# Designing an antibody Fv against phosphoribosyl-AMP cyclohydrolase

The target was phosphoribosyl-AMP cyclohydrolase from Ignicoccus hospitalis, an enzyme of histidine biosynthesis. The site consisted mostly of loops, and the binder was an antibody Fv. All structures and binding outcomes described here came from computation rather than experiment.

Target sequence: MMRVSEEEAKRIAERLNYRWPDRTVVAVAQEYKSGKVLMVASMNKEAVIKTLTTGIVHYWSKSRKELWVKGATSGHVQVLEKFYYDCDADSVLLVVRQASLIACHEGYRSCFHYKVEEGGVKVEEPSYE

Starting design: VH: QVQLQESGPGLVKPSETLSLTCTVSGFSISRNFLHWVRQAPGKGLEWLGVIILSALAFYNTPFTSRLTISVDTSKNQFSLKLSSVTAADTAVYYCARLRDSPLEHWGQGTLVTVSS VL: EIVLTQSPDFQSVTPKEKVTITCRASQSVSRYFHWYQQKPDQSPKLLIKHASTLVSGIPSRFSGSGSGTDFTLTINSLEAEDAATYYCQQNLGKVVTFGQGTKLEIK

The predicted pose of the binder on its target:
Amino acid sequence: MMRVSEEEAKRIAERLNYRWPDRTVVAVAQEYKSGKVLMVASMNKEAVIKTLTTGIVHYWSKSRKELWVKGATSGHVQVLEKFYYDCDADSVLLVVRQASLIACHEGYRSCFHYKVEEGGVKVEEPSYE
Amino acid sequence: QVQLQESGPGLVKPSETLSLTCTVSGFSISRNFLHWVRQAPGKGLEWLGVIILSALAFYNTPFTSRLTISVDTSKNQFSLKLSSVTAADTAVYYCARLRDSPLEHWGQGTLVTVSS
Amino acid sequence: EIVLTQSPDFQSVTPKEKVTITCRASQSVSRYFHWYQQKPDQSPKLLIKHASTLVSGIPSRFSGSGSGTDFTLTINSLEAEDAATYYCQQNLGKVVTFGQGTKLEIK
């Protein structure tokens, strides 16, 4: 689990370019062992600071205009292992350990389970353990 | 042995703030997911909210403007404050600890009556 | 919000009979689904976790099944002490919800 002091978290958060109108960056969550992309969400400055200080991933909900933590009610949160930002500093990659195999509200391991192929759209099998 | 116990006034006047404390033993609150659930007389269970890692609280939608959950790590306690109460807030209030996803450890509950 | 609807609301039952309680979720909760028993003037007690895992110390006459949206609690040979109210619960969503409860009484 990666954690830094509040002072260091604030310094890191100041290096990011919150380019969207609601002052957010794009956040991609990637599963630590498998490398599977789990989901894409948003983080504002407070979400970045709280993620870095607690080691638990915090997102910003654009629709509800509030912080949220995936798995807060079940205890199956995303534990931060590594934090990267891109060269424009407007996107972050969160390498996480996720106790739940479900990242998507439809019961799939990844929110990216509709695969486009030459024959149309395929639904990959859900993981719900 | 894990124990949780609610404490606070049993009677609260309308428009005032309901305030309860949960005292825990057998575990540290700073590394836990701690919930409040209530049950109006003769009614079902209603989830109020959770506080995680002694830092961030999440509330059920109807309560987002009135409910505060907080911790006192030095006393191994966490608390509930519900402002602007009405008779509809009369209920038994439970604190509970999440273990491996479900709410496994519950306090005994405390009745709070909202009445003039 | 994920709504849980239990059936039936109430059942009067004879000892030794098999009892089935159902709970339907308004959207998939996968296996983030649990059953609780509550006797009068007591706190809820966890019976079944993750849809089908029996909690240590709970009698083997209790079992749970299902995943996704449709779940069942079964009591295979009802005992007198099983008279209680039973609640289903989900915690996949951003808020926790409970079913409305099923009250079992002994005939």

Binder residues carry the prefix H: (heavy chain) or L: (light chain), while target residues have none. Numbering is sequential along each chain and follows no antibody scheme.

The starting interface centred on the target loop from Ala72 to Val77. H:Trp47, L:Asn91 and L:Val96 surrounded Thr73, while H:Phe33, H:Leu98 and L:Tyr32 covered the rest of the loop. To one side, CDR-H2 lay against Ile56, His58 and Val69.

## H:Ser101→Gly, L:Ser30→Gly, L:Gly93→Ser and L:Lys94→Asp

Given these four mutations, the model expected essentially unaltered binding. In CDR-L3, L:Asp94 replaced a like-charge pairing near Arg64 with a salt bridge and hydrogen-bonded to Trp68, while H:Gly101 formed a backbone hydrogen bond with Ser74. Losses elsewhere, including the bond from L:Tyr32 to His76, may have offset these gains. The starting design was retained.

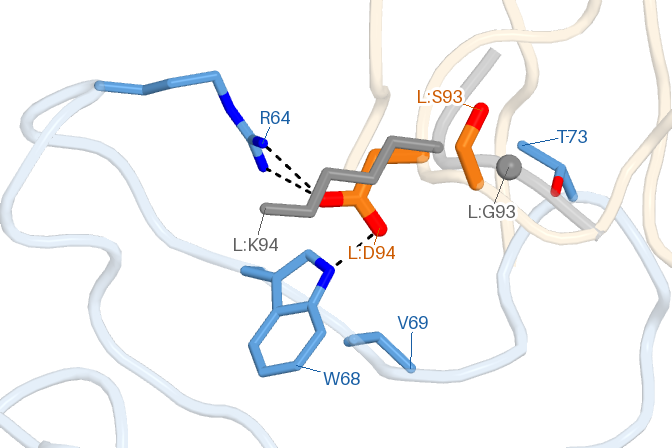
L:Lys94→Asp and L:Gly93→Ser near Arg64, Trp68 and Thr73, with old side chains gray, new ones orange and target residues blue. Here and below, any dashes link polar atoms that lie close in one sampled model; the discussion ignores those that don't recur across predictions.

## H:Ala55→Arg

H:Ala55→Arg made the Fv a tighter predicted binder than the starting design. Alanine at this CDR-H2 position had made no lasting contact, whereas arginine reached Met1 and Arg3. The added packing apparently outweighed the cost of placing a positive charge near Arg3. This mutant became the best design so far.

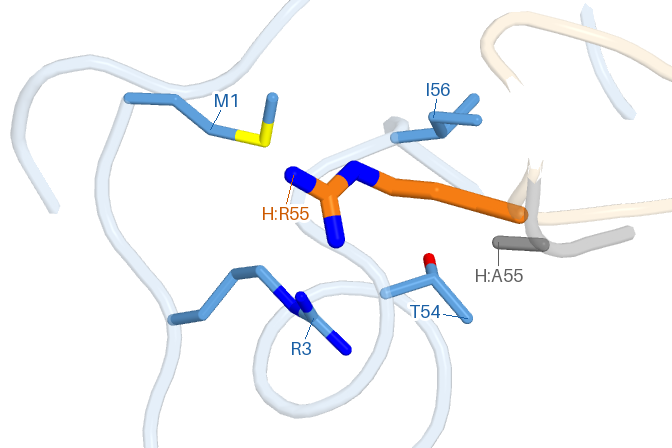
H:Ala55→Arg near Met1 and Arg3, with the old binder laid onto the new pose.

## H:Ile52→Met

For H:Ile52→Met, the model predicted impaired binding to the target. Both side chains rested against Ile56 and Ala72, so the contacts did not explain the decline. A β-branched residue may fit this part of CDR-H2 better than flexible methionine. Isoleucine was kept.

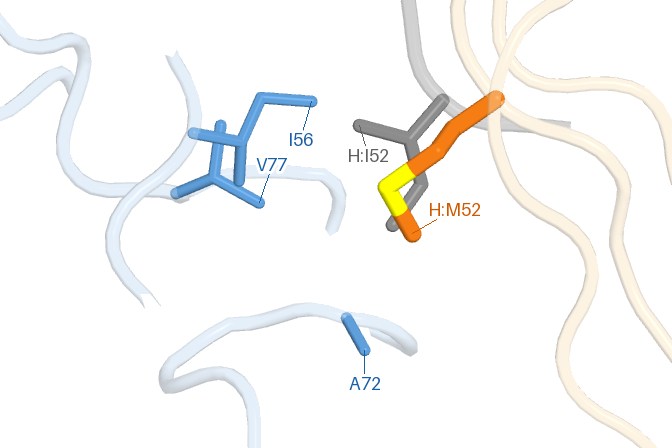
H:Ile52→Met beside Ile56, Ala72 and Val77.

## H:Phe33→Tyr and L:Gly93→Phe

With this pair, binding was expected to stay about the same. In CDR-H1, tyrosine preserved the ring's contacts with Gly75 and Val77, touched Ala72 and added a hydrogen bond to the Val77 backbone. L:Phe93 kept the backbone bond that glycine had made to Thr73. The extra contacts brought no evident benefit, and the pair was set aside.

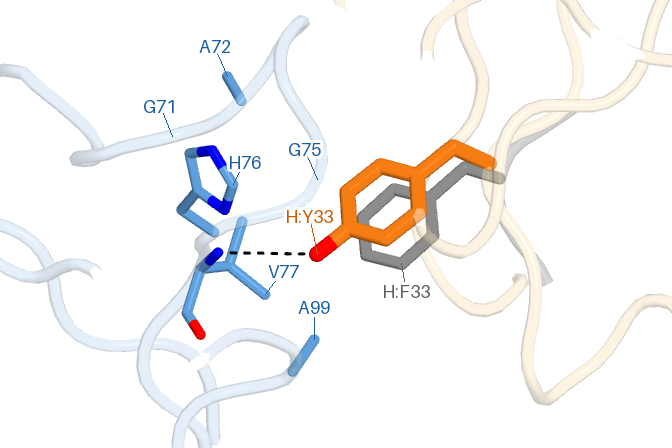
H:Phe33→Tyr beside Ala72, Gly75 and Val77.

## L:Leu92→Gln and L:Gly93→Asn

These CDR-L3 mutations left the modelled binding neither tighter nor looser. L:Gln92, like leucine, only grazed the target, and L:Asn93 retained the bond to Thr73, which used the binder's backbone and so probably needed no particular side chain. Neither was kept.

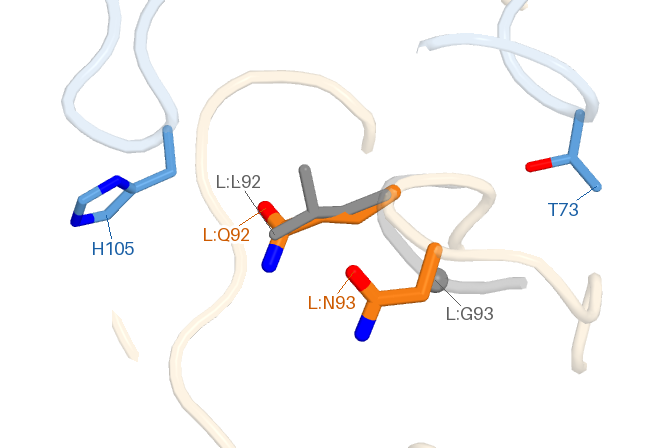
L:Gly93→Asn and L:Leu92→Gln near Thr73 and His105.

## H:Arg55→Gln

The model's output for H:Arg55→Gln was roughly unaltered binding. Glutamine exchanged the charge repulsion with Arg3 for a hydrogen bond and lay against Ile56, but gave up Met1. This suggested that reach mattered more here than positive charge. Arginine remained.

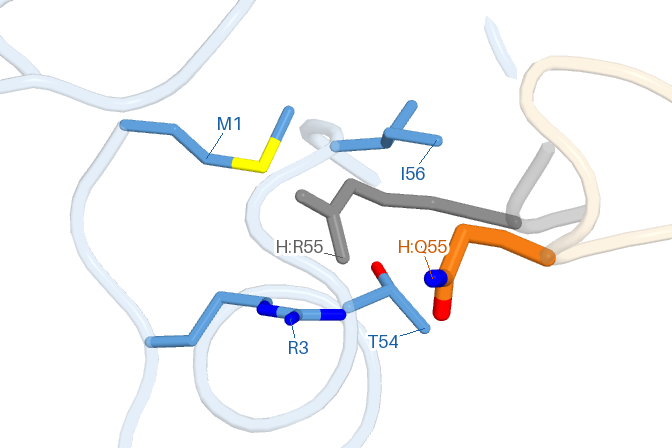
H:Arg55→Gln near Met1, Arg3 and Ile56.

## H:Ser101→Gly, L:Ser30→Gly, L:Gly93→Ser and L:Lys94→Asp, alongside H:Arg55

Given these four mutations in the design carrying H:Arg55, the model again expected little change in binding. H:Gly101 bonded to the Ser74 backbone as before. Here, however, L:Lys94 already had a salt bridge with Glu66, and aspartate gained one with Arg64 while facing repulsion from Glu66. With both charges nearby, the reversal probably just traded partners, and the set was dropped.

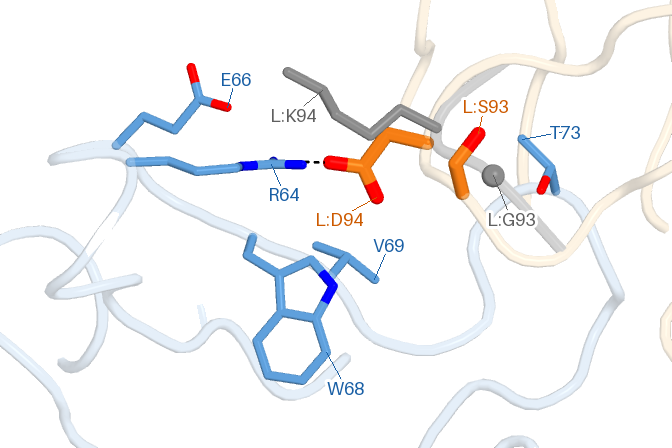
L:Lys94→Asp and L:Gly93→Ser near Arg64, Glu66 and Thr73.

## H:Arg31→Asn, L:Ser30→Gly, L:Leu92→Phe and L:Val96→Ala

This combination gave a looser predicted binder than the best design so far and was discarded. L:Phe92 gained packing against His105, while H:Asn31 and L:Gly30 had little or no contact. L:Ala96 still met Thr73, but with less nonpolar surface to offer, and H:Arg55 no longer rested on Arg3. Either loss could have contributed, though no mutation was isolated.

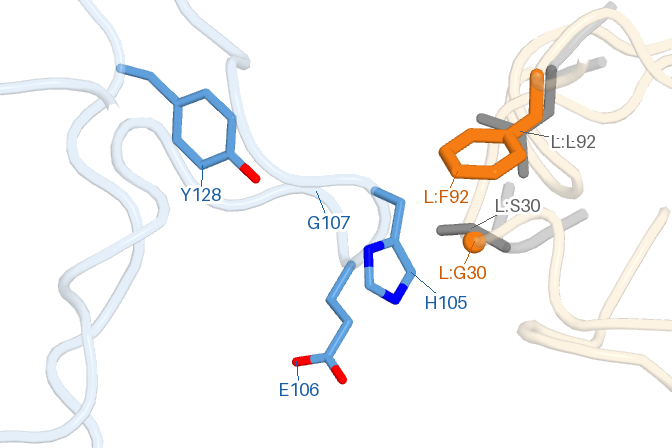
L:Leu92→Phe and L:Ser30→Gly near His105, Glu106 and Tyr128.

## H:Phe33→Tyr and H:Ile52→Val

The computed result for this pair was slightly improved binding. H:Tyr33 again added contact with Ala72 and a hydrogen bond to the Val77 backbone. The smaller H:Val52 kept Ala72 but exchanged Ile56 for Val77, so both residues bore on the same stretch of loop, perhaps fitting it better together. Both mutations were carried forward.

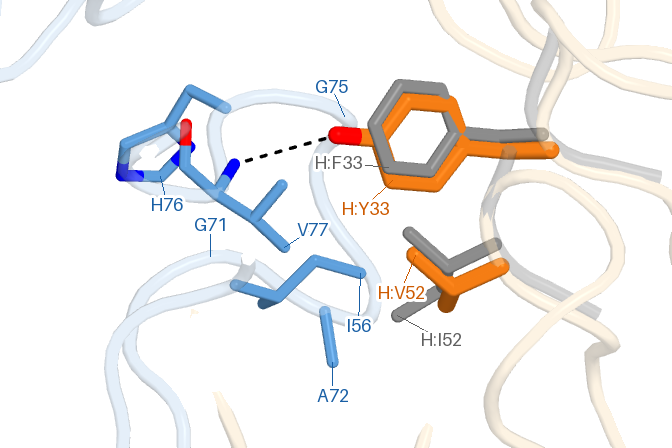
H:Phe33→Tyr and H:Ile52→Val near Ile56, Ala72 and Val77.

## H:Tyr33→Phe

Given H:Tyr33→Phe alone, the model expected diminished binding. Removing the hydroxyl abolished the bond to Val77, the ring left Ala72, and H:Val52 lost its own contact with Val77. The hydroxyl therefore appeared to matter in the presence of H:Val52, and tyrosine stayed.

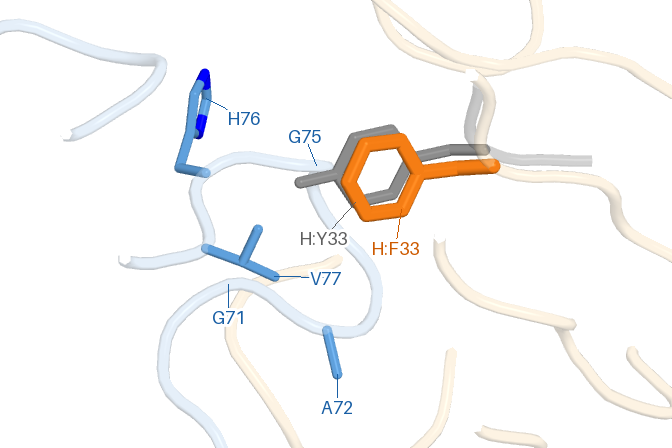
H:Tyr33→Phe beside Ala72, Gly75 and Val77.

## H:Arg55→Tyr and L:Asn91→Thr

Together these mutations were predicted to loosen binding. H:Tyr55 made plausible contacts, lying against Met1, Arg3 and Ile56 and hydrogen-bonding to Arg3. In CDR-L3, however, L:Thr91 lost asparagine's packing against Thr73 and its side-chain bond to that residue's backbone. That loss was a possible cause, but the two effects could not be separated. Neither mutation was adopted.

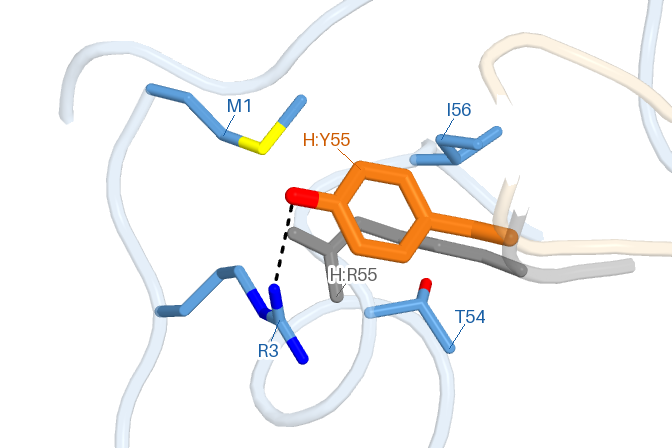
H:Arg55→Tyr near Met1, Arg3 and Ile56.

## H:Tyr33→His, H:Leu98→Asn, L:Ser30→Lys and L:Leu92→Asn

For this mutant, the model reported impaired binding. The shorter H:His33 made no bond to Val77, and in CDR-H3, H:Asn98 replaced leucine's packing against Ser74 with a hydrogen bond to its backbone. L:Lys30 reached His105, while L:Asn92 remained peripheral. The new contacts seemingly failed to repay those lost at the central loop, and the set was rejected.

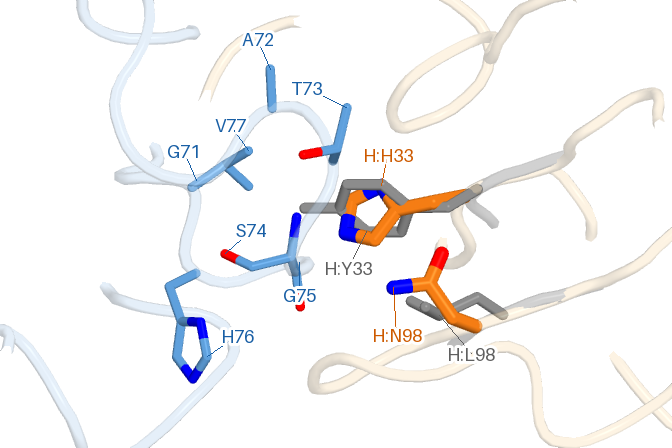
H:Tyr33→His and H:Leu98→Asn beside Ser74, Gly75 and Val77.

## H:Arg31→Asp and H:Leu103→Phe

With these mutations in CDR-H1 and CDR-H3, expected binding was about the same. Neither position engaged the target consistently before or after, which probably explained why a charge reversal and a larger side chain were tolerated. The best design so far was unchanged.

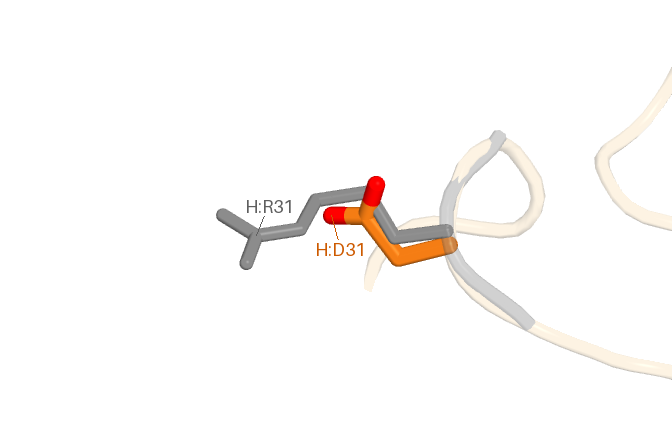
H:Arg31→Asp, with no target residue close enough to be drawn.

## H:Tyr33→Phe and H:Arg55→Ala

These two reversions produced a looser binder in the model and were not kept. H:Phe33 touched Ala99 but lacked the bond to Val77, while H:Ala55 fell short of Arg3 and only brushed Thr54 and Ile56. The result agreed with the earlier single mutations at both positions.

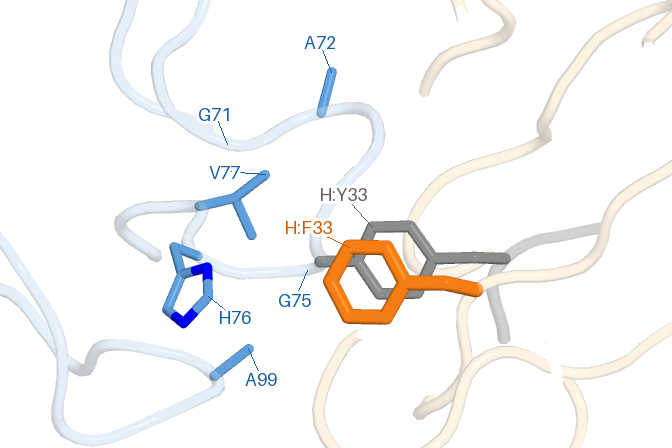
H:Tyr33→Phe near Gly75, Val77 and Ala99.

## H:Tyr33→Phe and L:Ser30→Gly

The prediction for this pair was probably impaired binding. The bond to Val77 disappeared again, along with the contact between H:Val52 and Val77. In CDR-L1, serine and glycine both merely skimmed His105, making the missing tyrosine hydroxyl the likelier cause. The pair was set aside.

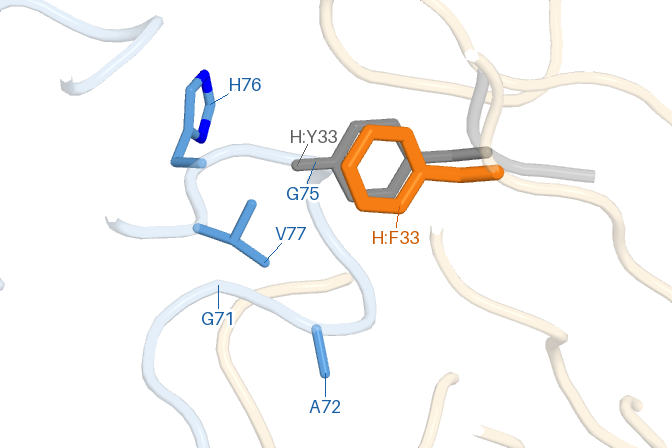
H:Tyr33→Phe beside Ala72, Gly75 and Val77.

## H:Phe58→Gln, H:Glu104→Lys, L:Gly93→Phe and L:Val95→Pro

Given these four mutations, the model expected slightly improved binding. Their own contacts did not explain it: H:Gln58 largely withdrew from Val69 and Ala72, L:Phe93 lost the backbone bond to Thr73, and H:Lys104 and L:Pro95 had no persistent partner. Elsewhere, H:Leu56 gained Val69, H:Leu98 gained Gly75 and H:Arg55 regained Met1, suggesting that the loops had settled differently. All four were carried forward, with none individually credited.

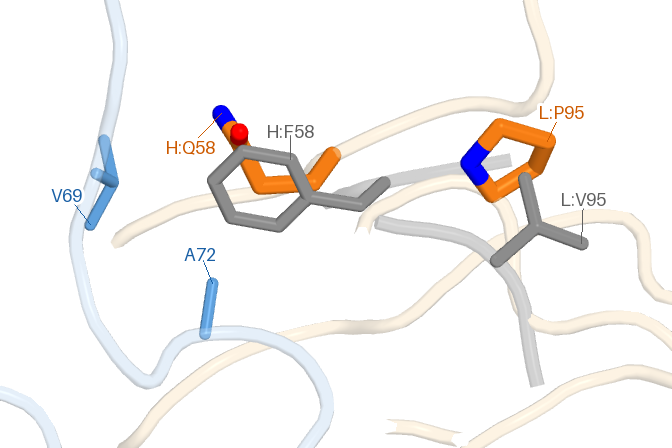
H:Phe58→Gln and L:Val95→Pro, shown with Val69 and Ala72.

## H:Tyr33→Ile, H:Leu98→Thr, H:Ser101→Thr and L:Lys94→Asn

Relative to the new best design so far, this set made a looser predicted binder. H:Ile33 still met Gly75 and Val77 but had no hydroxyl for the hydrogen bond. The shorter H:Thr98 lost close packing with Ser74 and Gly75, as L:Asn94 did with Thr73. New contacts from H:Thr101 to Ser74 and His76 apparently did not compensate, and the set was discarded.

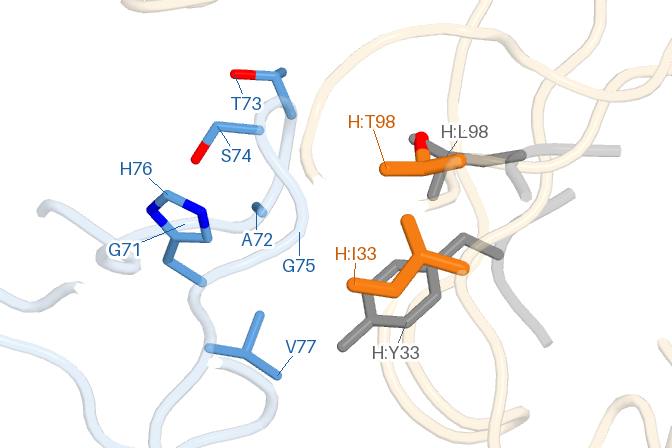
H:Tyr33→Ile and H:Leu98→Thr beside Ser74, Gly75 and Val77.

## L:Asn91→His

The model's output for L:Asn91→His was impaired binding. Histidine reproduced asparagine's hydrogen bonds with Thr73 and Ser74, but H:Leu98 lost Ser74 and Gly75, and L:Arg31 lost Tyr128. The bulkier ring may have disturbed the surrounding fit, despite new bonds to His76 from other residues. Asparagine was retained.

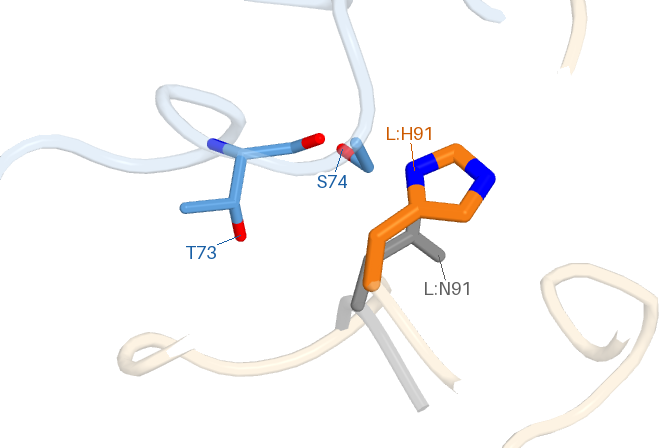
L:Asn91→His beside Thr73 and Ser74.

## H:Tyr33→Phe, H:Val52→Ile, H:Arg99→Tyr and L:Phe93→Gly

With these mutations, the model expected roughly unaltered binding. H:Phe33 lost the bond to Val77, but H:Ile52 held Ala72 and Val77 and also reached Ile56. H:Tyr99 and L:Gly93, like their predecessors, made little or no contact. Isoleucine may have cushioned the loss of the hydroxyl in a way valine had not, although this mutant did not isolate that effect. It was not adopted.

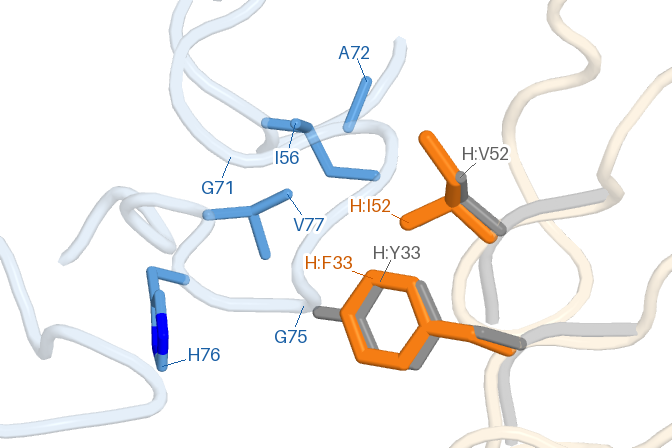
H:Tyr33→Phe and H:Val52→Ile near Ile56, Ala72 and Val77.

## The final design

The best design overall carried H:Phe33→Tyr, H:Ile52→Val, H:Ala55→Arg, H:Phe58→Gln, H:Glu104→Lys, L:Gly93→Phe and L:Val95→Pro. Its predicted binding was far better than that of the starting design, and its interface was modelled with confidence.

Final design: VH: QVQLQESGPGLVKPSETLSLTCTVSGFSISRNYLHWVRQAPGKGLEWLGVIVLSRLAQYNTPFTSRLTISVDTSKNQFSLKLSSVTAADTAVYYCARLRDSPLKHWGQGTLVTVSS VL: EIVLTQSPDFQSVTPKEKVTITCRASQSVSRYFHWYQQKPDQSPKLLIKHASTLVSGIPSRFSGSGSGTDFTLTINSLEAEDAATYYCQQNLFKPVTFGQGTKLEIK

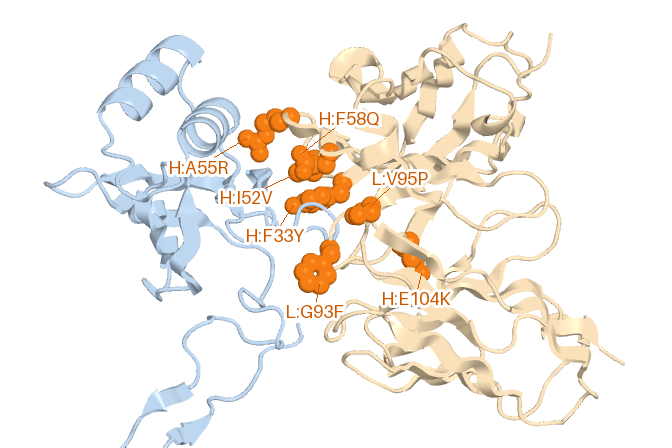
The final complex, with the target pale blue, the binder pale orange and side chains that differ from the start as orange spheres.

## What the predictions favored

The predictions favored a close fit around the loop from Ala72 to Val77, combining packing with hydrogen bonds to its backbone. H:Trp47, L:Lys94 and L:Val96 enclosed Thr73, the compact L:Asn91 bonded to Thr73 and Ser74, and H:Leu98 and L:Tyr32 covered Ser74 through His76. Near Val77, the preferred arrangement was an aromatic ring beside a β-branched residue: H:Tyr33 with H:Val52, with phenylalanine and isoleucine a close alternative.

Toward the edge of the site, H:Leu56 supplied nonpolar contact with Ile56, His58 and Val69. The model preferred a side chain at H:55 long enough to reach Arg3, and arginine and glutamine served about equally.

The single changes to avoid were methionine at H:52, alanine at H:55, histidine at L:91 and loss of the H:Tyr33 hydroxyl beside H:Val52. Smaller or more polar residues at H:98, threonine at L:91 and alanine at L:96 were also suspect, but were tested only in combinations. Added hydrogen bonds and salt bridges often brought no predicted gain, so the results favored preserving the fit at the central loop while extending the binder's reach beside it.